# Substitutions in a nanobody directed at an Oceanospirillales toxin

The target was a toxin from an Oceanospirillales bacterium, or possibly one domain of it. Its site was largely helical, with an adjoining strand, and mixed hydrophobic side chains with charged and polar ones. All structures and outcomes described here were computed, and none was measured.

Target sequence: MPSFKPIRIADPATRDLQAIAEYTASEWGVKQKESYLNLIKQSFKSLSRSGNIGKKRDEIASELYSYSVKKHVVFFRETKKEFLIIRVLHTRMDMEKQF

Starting nanobody: QVQLVESGGGLVQAGDSLRLSCAASGRTFGLLSRAWFRQAPGKEREFVAAIDWLTGDTYYADSVRGRFTISKDNAKNTVNLRMNSLKSEDTAIYYCAASSTWSLDGTRSEEEYDYWGQGTQVTVSS

This is the structural model for those sequences.
């Protein structure tokens, strides 16, 4: 039987998500903001259902993984109990300076 | 910390409409799941509706679907519940609730909500 590992969102990732929401609403309006955040939401659900599909990012930090959603990269760690979303960063950021 | 304050309750007649509001104040950063629950006399508290603060997705209990509408006002940091076609069985104390985690499936379990208002009474007379 498939086993879902729950998603937990760290405080820095929550701040990232709110900043993304504010920026996208400001630039393209509420409807586009909701659509974009839904894509990110669905990617978290996919991680939970399908297991760790991320790319290992040991060059940034030990046991760190990532995957892309449109113009953002989701960084997370996996423990025995959960997937912990650590950051959600724009693809054009210098990733090493964000950690 | 976080305070949730409900308003808009009262006595109305069956068939009437009523609008509840829940204003959030304090450290509301990260309150990404907001909901309404209700508790009728002698019954367990039950889920009414929820809204995802980021995506706007809404979720409803079957007993209120089509009659109640949950909505948000980002500028006022407020969650609203418009209740149409009220029935006597809608009589209850209505509670606003919020979670510090992002609800990915619109959680209906009260255990998943971290913060609660004090409630507002809605009484529907026939």
């Amino acid at each position: 039987m498939p086993s879902f590992k729950p998603i937990r969102i760290a405080d820095p990732a929550t701040r990232d998500l709110q900043a993304i929401a504010e920026y996208t609403a400001s630039e393209w309006g509420v409807k586009q903001k909701e659509s974009y955040l839904n894509l990110i939401k669905q990617s978290f659900k996919s991680l939970s259902r399908s297991g760790n599909i991320g790319k290992k990012r040991d060059e940034i930090a030990s046991e760190l993984y990532s995957y892309s959603v449109k113009k953002h990269v989701v960084f997370f760690r996996e423990t025995k109990k959960e997937f912990l979303i650590i950051r959600v960063l724009h693809t054009r950021m210098d990733m090493e300076k964000q950690f | 910390q976080v305070q949730l304050v409900e308003s808009g309750g009262g006595l109305v007649q069956a068939g009437d409409s009523l609008r509840l509001s829940c204003a959030a104040s304090g450290r509301t950063f990260g309150l990404l799941s907001r909901a309404w629950f209700r508790q009728a006399p002698g019954k367990e508290r039950e889920f009414v509706a929820a809204i995802d603060w980021l995506t706007g997705d809404t979720y409803y209990a079957d007993s209120v679907r089509g009659r109640f509408t949950i909505s948000k006002d980002n500028a006022k940091n407020t969650v609203n519940l418009r209740m149409n076609s009220l029935k006597s069985e809608d009589t209850a104390i209505y509670y606003c609730a919020a979670s510090s985690t992002w609800s990915l499936d619109g959680t209906r379990s009260e255990e998943e909500y971290d913060y609660w208002g004090q409630g507002t009474q809605v009484t529907v007379s026939s």

Numbering runs sequentially along each chain and follows no antibody scheme. Each round altered the incumbent, the best design up to that point, and was judged against it. Substituted residues belong to the binder, and the partners they touch belong to the target.

## Round 1: arginine in place of Leu32, isoleucine in place of Leu54

Leu32, in CDR1, grazed the target's Thr14 and Gln18, while Leu54, in CDR2, lay against Leu37 and hydrogen-bonded through its backbone to Lys33. As a result of these substitutions, predicted affinity fell sharply. No reliable pose emerged, so neither the added charge nor the altered branching could be singled out.

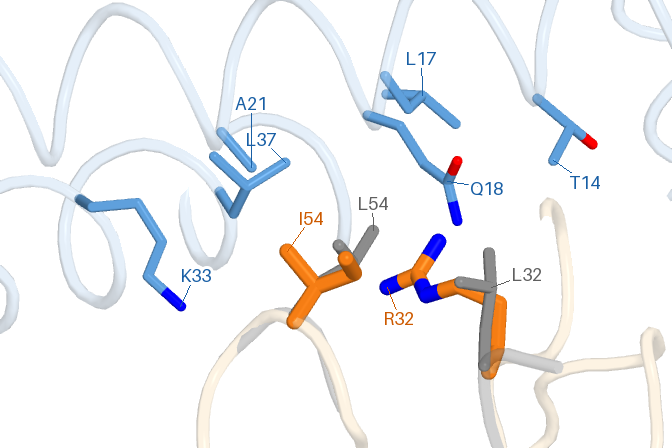
Arg32 and Ile54, overlaid on the earlier pose near the target's Thr14, Gln18 and Leu37, with old side chains gray, new ones orange and target residues blue. Only one of the repeated predictions is pictured each time, with dashes for its possible hydrogen bonds; the text goes by what most predictions agree on, which may be fewer bonds.

## Round 2: asparagine in place of Leu32, arginine in place of Gly56

Leu32 had only a marginal hold on the target, and Gly56, in CDR2, just reached its Glu34. If both substitutions were made, binding would probably be severely compromised. The variant could not be placed with confidence, although arginine might in principle have paired with that glutamate.

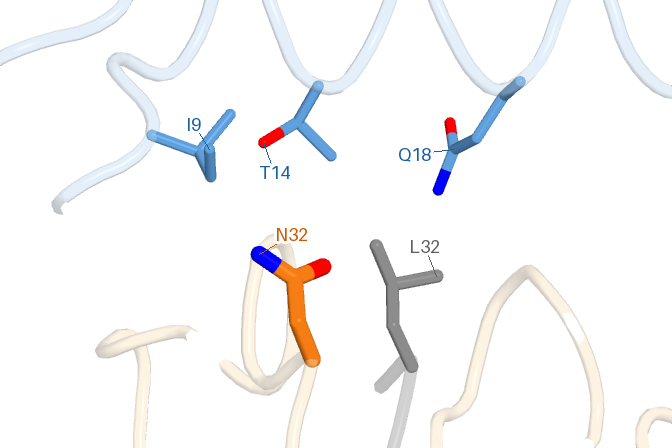
Asparagine in place of Leu32, beside the target's Ile9, Thr14 and Gln18.

## Round 3: isoleucine in place of both Leu54 and Thr55

Both original CDR2 residues rested on the target's Leu37, with Thr55 also meeting Asn38. Against the incumbent, the variant was predicted to be weaker. Ile54 reached Leu17 but lacked the backbone bond to Lys33, and Ile55 spread across Glu34, Leu37, Asn38 and Lys41. The binder's Asp57 lost its salt bridge to Lys41, suggesting that added hydrophobic bulk disturbed a polar patch.

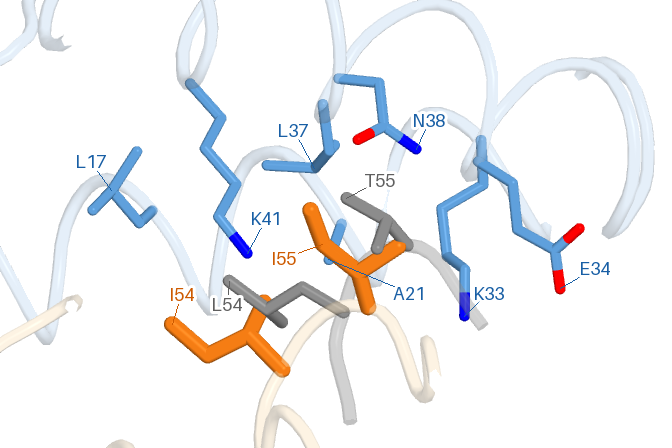
Ile54 and Ile55 among the target's Leu17, Glu34, Leu37, Asn38 and Lys41.

## Round 4: tyrosine in place of Leu32, threonine in place of Asp57

Leu32 skimmed the target's Thr14 and Gln18, and Asp57, in CDR2, formed a salt bridge with Lys41. Introducing the pair raised predicted binding, and the variant became the incumbent.

Tyr32 packed against Ile9 and Thr14 and hydrogen-bonded to the latter, while Thr57 hydrogen-bonded to Glu34 and Asn38. The binder's Leu54 now met Leu17 and Gln18, though its Tyr59 lost a hydrogen bond to Lys41. The ring plausibly filled space that leucine had left open, and threonine may have suited the acidic neighborhood of Glu34, but their contributions were not separated.

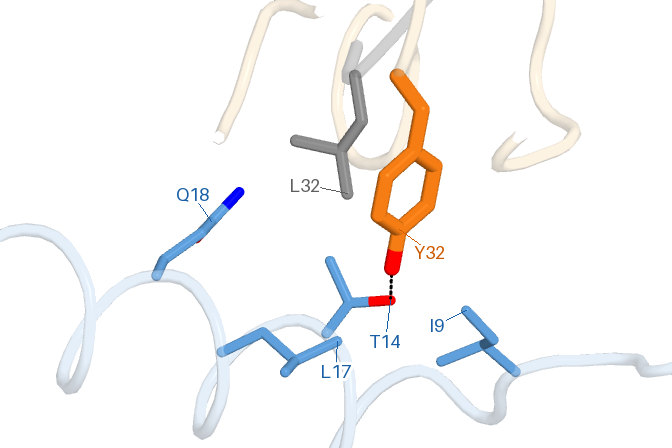
Tyrosine in place of Leu32, with the target's Ile9, Thr14, Leu17 and Gln18.

## Round 5: isoleucine in place of Phe29, serine in place of Thr55

Phe29, in CDR1, lay across the target's Asp11, Thr14 and Arg15, and Thr55 touched Glu34, Leu37 and Asn38. With these substitutions, modelled binding improved, and both were carried forward.

Ile29 kept the ring's partners, and Ser55 hydrogen-bonded to Asn38. In CDR3, Trp102 regained a contact with the target's Leu37 that had lapsed in round 4, and Leu104 left Phe44 for Lys41. The smaller side chains may together have let the loops settle more closely.

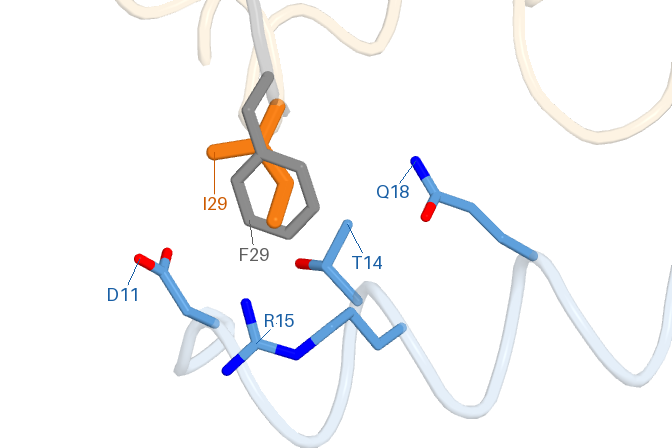
Isoleucine in place of Phe29, against the target's Asp11, Thr14 and Arg15.

## Round 6: arginine in place of Tyr32, alanine in place of Gly56

Tyr32 covered the target's Ile9 and Thr14, whereas Gly56 hardly touched Glu34. As a result of the two substitutions, computed affinity dropped steeply, and no dependable pose remained. Arginine may have been a poor partner for hydrophobic Ile9, and even alanine can strain a turn built around glycine.

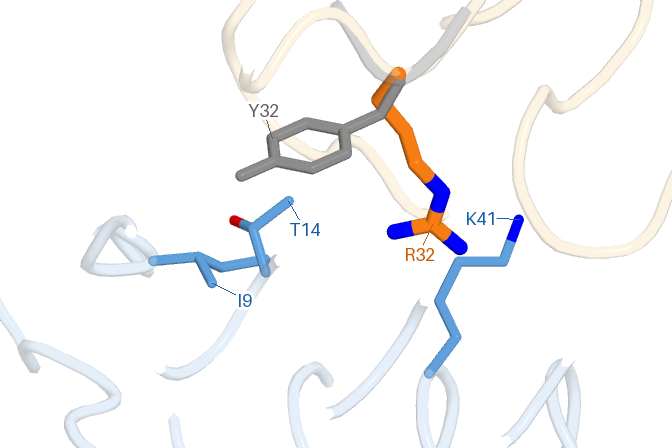
Arginine in place of Tyr32, overlaid on the earlier pose near the target's Ile9, Thr14 and Lys41.

## Round 7: tryptophan in place of Gly56, glutamate in place of Leu104

Gly56 sat at the fringe of the target's Glu34, and Leu104 leaned on Lys41 and Gln42. Were these substitutions made, binding would probably suffer greatly. No convincing complex was found. Glutamate seemed compatible with the nearby lysines, making the bulky tryptophan the likelier cause.

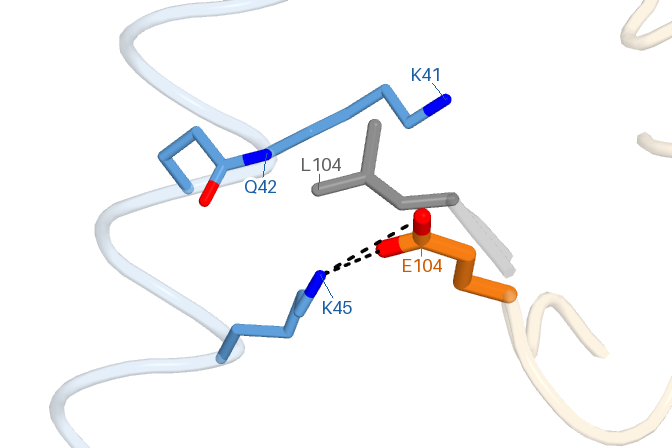
Glutamate in place of Leu104, near the target's Lys41, Gln42 and Lys45.

## Round 8: serine in place of Trp102, tyrosine in place of Asp105

Trp102 nestled among the target's Ile9, Leu17, Leu37, Lys41 and Phe44, and Asp105, also in CDR3, formed salt bridges with Lys45 and Arg49. Relative to the incumbent, predicted binding was far weaker. The pose became uncertain, presumably because serine could not fill the hydrophobic patch, tyrosine could not supply the charge, or both.

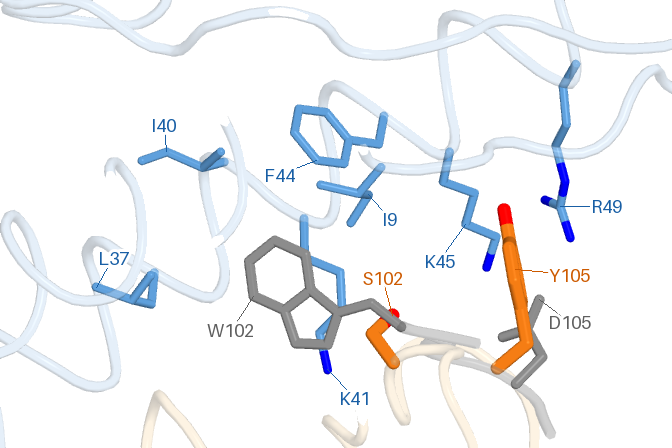
Ser102 and Tyr105, overlaid on the earlier pose near the target's Ile9, Leu37, Phe44, Lys45 and Arg49.

## Round 9: threonine in place of Tyr32, isoleucine in place of Leu104

Tyr32 packed against the target's Ile9 and hydrogen-bonded to Thr14, while Leu104 met Lys41 and Gln42. Introducing these substitutions lowered predicted binding substantially. Thr32 only brushed Thr14, whereas Ile104 still found partners in Lys41 and Lys45. The missing ring was the more evident loss, and threonine's hydroxyl apparently could not compensate.

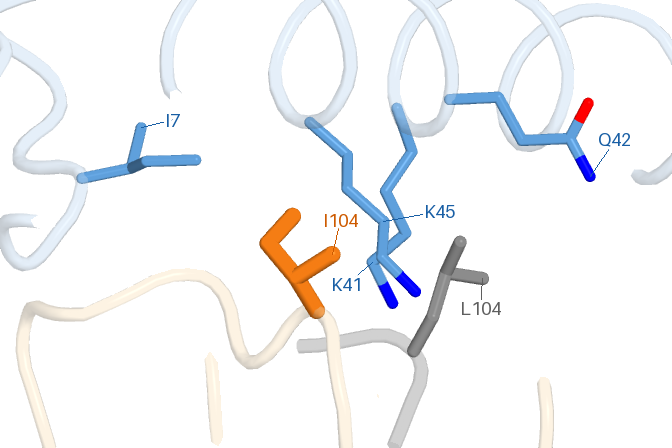
Isoleucine in place of Leu104, beside the target's Lys41, Gln42 and Lys45.

## Round 10: arginine in place of Tyr32, aspartate in place of Thr57

Tyr32 engaged the target's Ile9 and Thr14, and Thr57 hydrogen-bonded to Asn38. With this pair, modelled binding weakened greatly, leaving no trustworthy pose. Aspartate had been accommodated in the starting design, so suspicion fell mainly on arginine, which also featured in rounds 1 and 6.

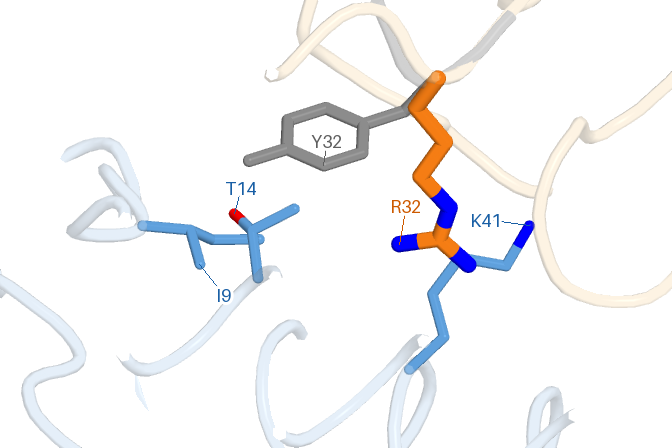
Arginine in place of Tyr32, superposed on the earlier pose with the target's Ile9, Thr14 and Lys41.

## Round 11: tryptophan in place of Ser55, valine in place of Gly56

Ser55 hydrogen-bonded to the target's Asn38, and Gly56 lay just within reach of Glu34. As a result of enlarging both, predicted affinity decreased markedly. The binder could not be positioned reliably, perhaps because this CDR2 turn had little room against the helix.

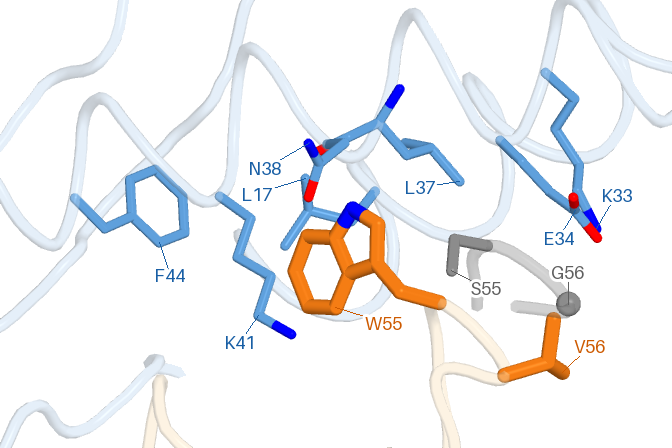
Trp55 and Val56 near the target's Lys33, Glu34, Leu37 and Asn38.

## Round 12: lysine in place of Arg27, serine in place of Trp102

Arg27, in CDR1, formed a salt bridge with the target's Asp11, and Trp102 occupied the patch around Leu17 and Phe44. If both were replaced, binding would probably be badly impaired. No credible pose was obtained. Since lysine preserved the charge, removal of the indole was the likelier explanation, consistent with round 8.

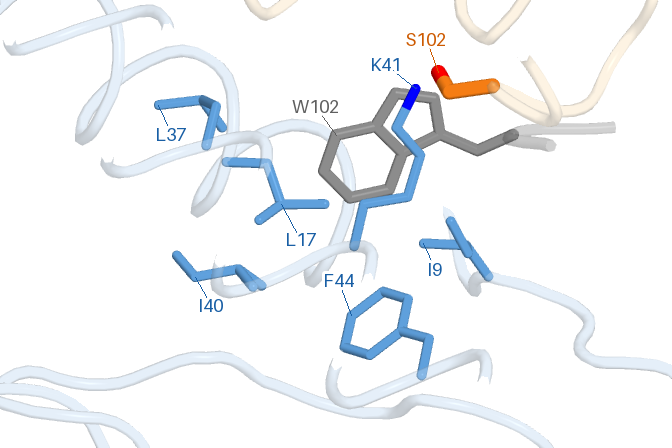
Serine in place of Trp102, overlaid on the earlier pose among the target's Ile9, Leu17, Leu37, Ile40 and Phe44.

## Round 13: asparagine in place of Ile29, glutamine in place of Asp52

Ile29 rested on the target's Asp11, Thr14 and Arg15, while Asp52, in CDR2, paired with Lys41. Beside the incumbent, the variant was computed to be much weaker, and its placement was unresolved. The amides removed a nonpolar surface and a negative charge, either of which could have mattered.

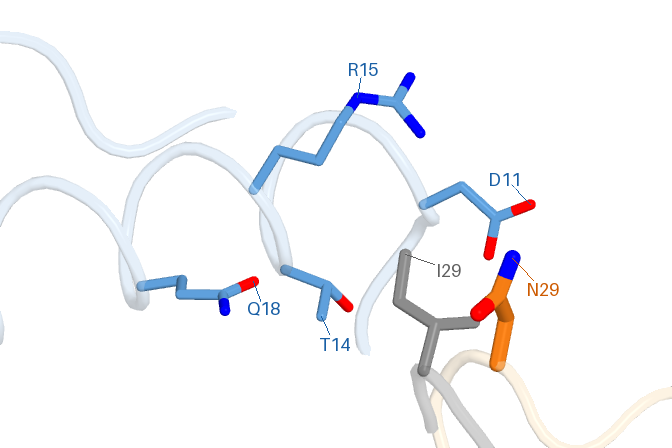
Asparagine in place of Ile29, by the target's Asp11, Thr14 and Arg15.

## Round 14: phenylalanine in place of Tyr32, glutamate in place of Leu104

Tyr32 offered the target's Ile9 and Thr14 both packing and, for Thr14, a hydrogen bond, while Leu104 touched Lys41 and Gln42. Introducing the pair left predicted binding essentially intact, and the incumbent was retained.

Phe32 kept the packing without the hydrogen bond, and Glu104 made only glancing contact. Unless the effects cancelled, the ring mattered more than its hydroxyl, and the leucine side chain was dispensable. This also pointed further toward Trp56 as the difficulty in round 7.

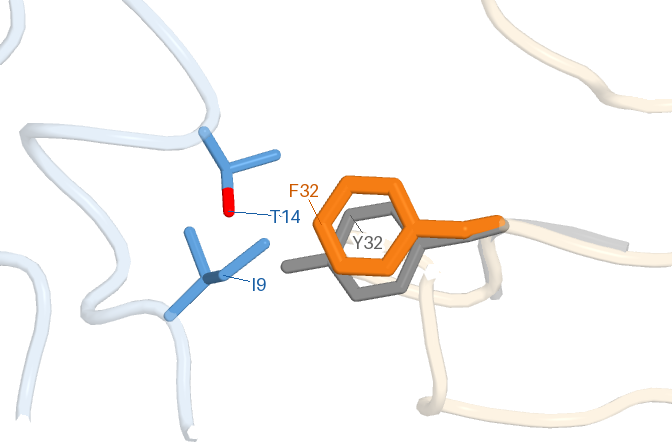
Phenylalanine in place of Tyr32, against the target's Ile9 and Thr14.

## Round 15: alanine in place of Leu54, aspartate in place of Gly56

Leu54 packed against the target's Leu17 and Gln18, and Gly56 grazed Glu34. With these substitutions, modelled binding weakened severely. Ala54 touched Leu37 instead, and Asp56 gained a salt bridge to Lys33. That bridge apparently could not offset the lost leucine packing, the lost glycine flexibility, or both.

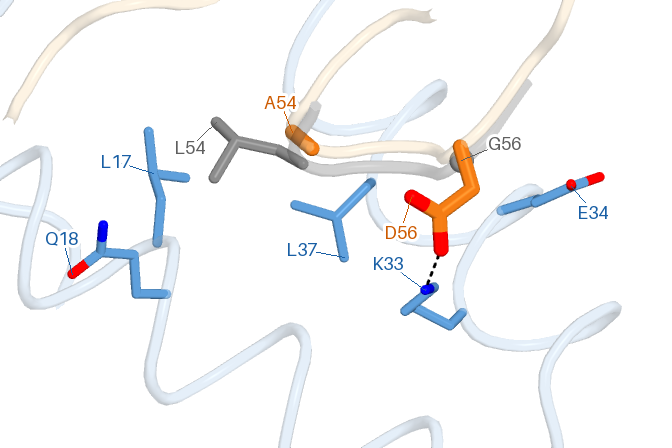
Ala54 and Asp56 with the target's Leu17, Gln18, Lys33, Glu34 and Leu37.

## Round 16: alanine in place of Ile29, glycine in place of Asp52

Ile29 contacted the target's Asp11, Thr14 and Arg15, and Asp52 countered the charge of Lys41. As a result of shortening both, predicted affinity fell heavily, with no reliable pose. As in round 13, the positions changed together, so their importance could only be inferred jointly.

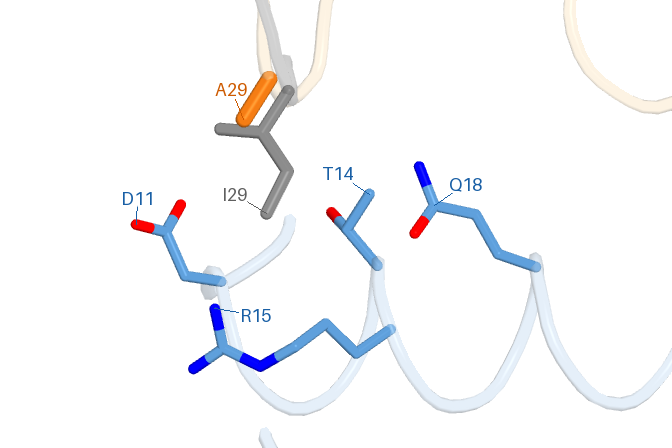
Alanine in place of Ile29, overlaid on the earlier pose near the target's Asp11, Thr14 and Arg15.

## Round 17: lysine in place of Ser55, glycine in place of Asp105

Ser55 bonded to the target's Asn38, and Asp105 paired with Lys45 and Arg49. Were these substitutions made, binding would probably be greatly diminished. The complex could not be modelled confidently. Both made the binder more positive opposite a lysine-rich helix, so repulsion was plausible, as was crowding at position 55.

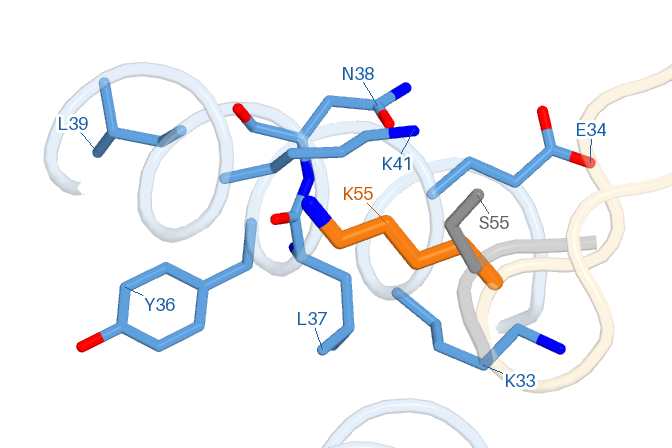
Lysine in place of Ser55, overlaid on the earlier pose near the target's Glu34, Leu37, Asn38 and Lys41.

## Round 18: threonine in place of Ser100, glycine in place of Arg108

Neither original CDR3 residue made lasting contact with the target. Compared with the incumbent, the variant was predicted to be stronger, and it was adopted.

The new residues also stayed clear of the target. The binder's Leu104 traded packing against Lys41 for a backbone hydrogen bond to it, and Asp105 lost its bridge to Arg49. These contacts did not explain the gain, though a reshaped loop or reduced positive charge might have contributed.

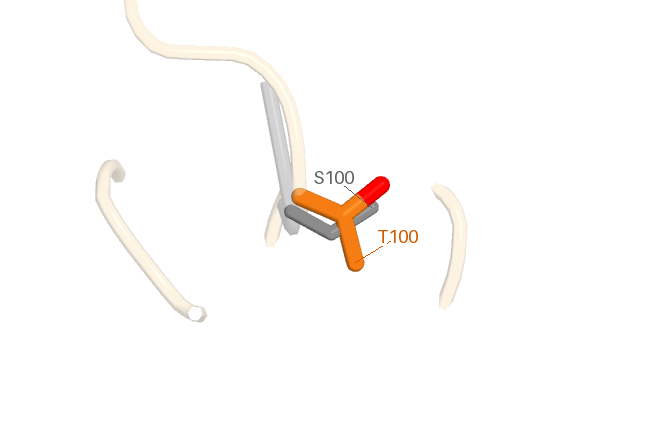
Threonine in place of Ser100, with no target residue close enough to be drawn.

## The resulting design and the target's preferences

The best design combined Ile29, Tyr32, Ser55, Thr57, Thr100 and Gly108. It was predicted to bind far better than the starting nanobody, with a confidently modelled interface.

Final sequence: QVQLVESGGGLVQAGDSLRLSCAASGRTIGLYSRAWFRQAPGKEREFVAAIDWLSGTTYYADSVRGRFTISKDNAKNTVNLRMNSLKSEDTAIYYCAASTTWSLDGTGSEEEYDYWGQGTQVTVSS

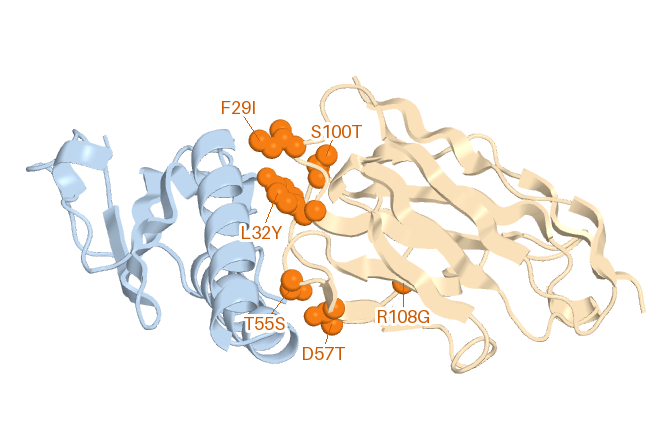
The whole final complex, with the target pale blue, the binder pale orange and side chains that differ from the start as orange spheres.

Because substitutions came in pairs, preferences at individual positions remain inferences. The predictions favored a hydrophobic center: tryptophan at binder position 102 against the target's Ile9, Leu17, Leu37, Ile40 and Phe44, an aromatic ring at 32 over Ile9 and Thr14, leucine at 54 against Leu17 and Gln18, and isoleucine at 29 beside Arg15.

Around that center, they favored the binder's Arg27 opposite Asp11, its Asp52 opposite Lys41, small hydroxyl-bearing residues at 55 and 57 near Leu37 and Asn38, and glycine at 56. Positions 103 and 104 bonded to the target's Lys45 and Lys41 through the backbone, which may explain why glutamate was tolerated at 104.

The predictions argued against arginine or small polar residues at 32, bulk at 55, any tested replacement of Gly56, and shrinking Leu54 or Trp102. Variants lacking Asp52 or Asp105 were also disfavored, although Asp105 was not among the final contacts.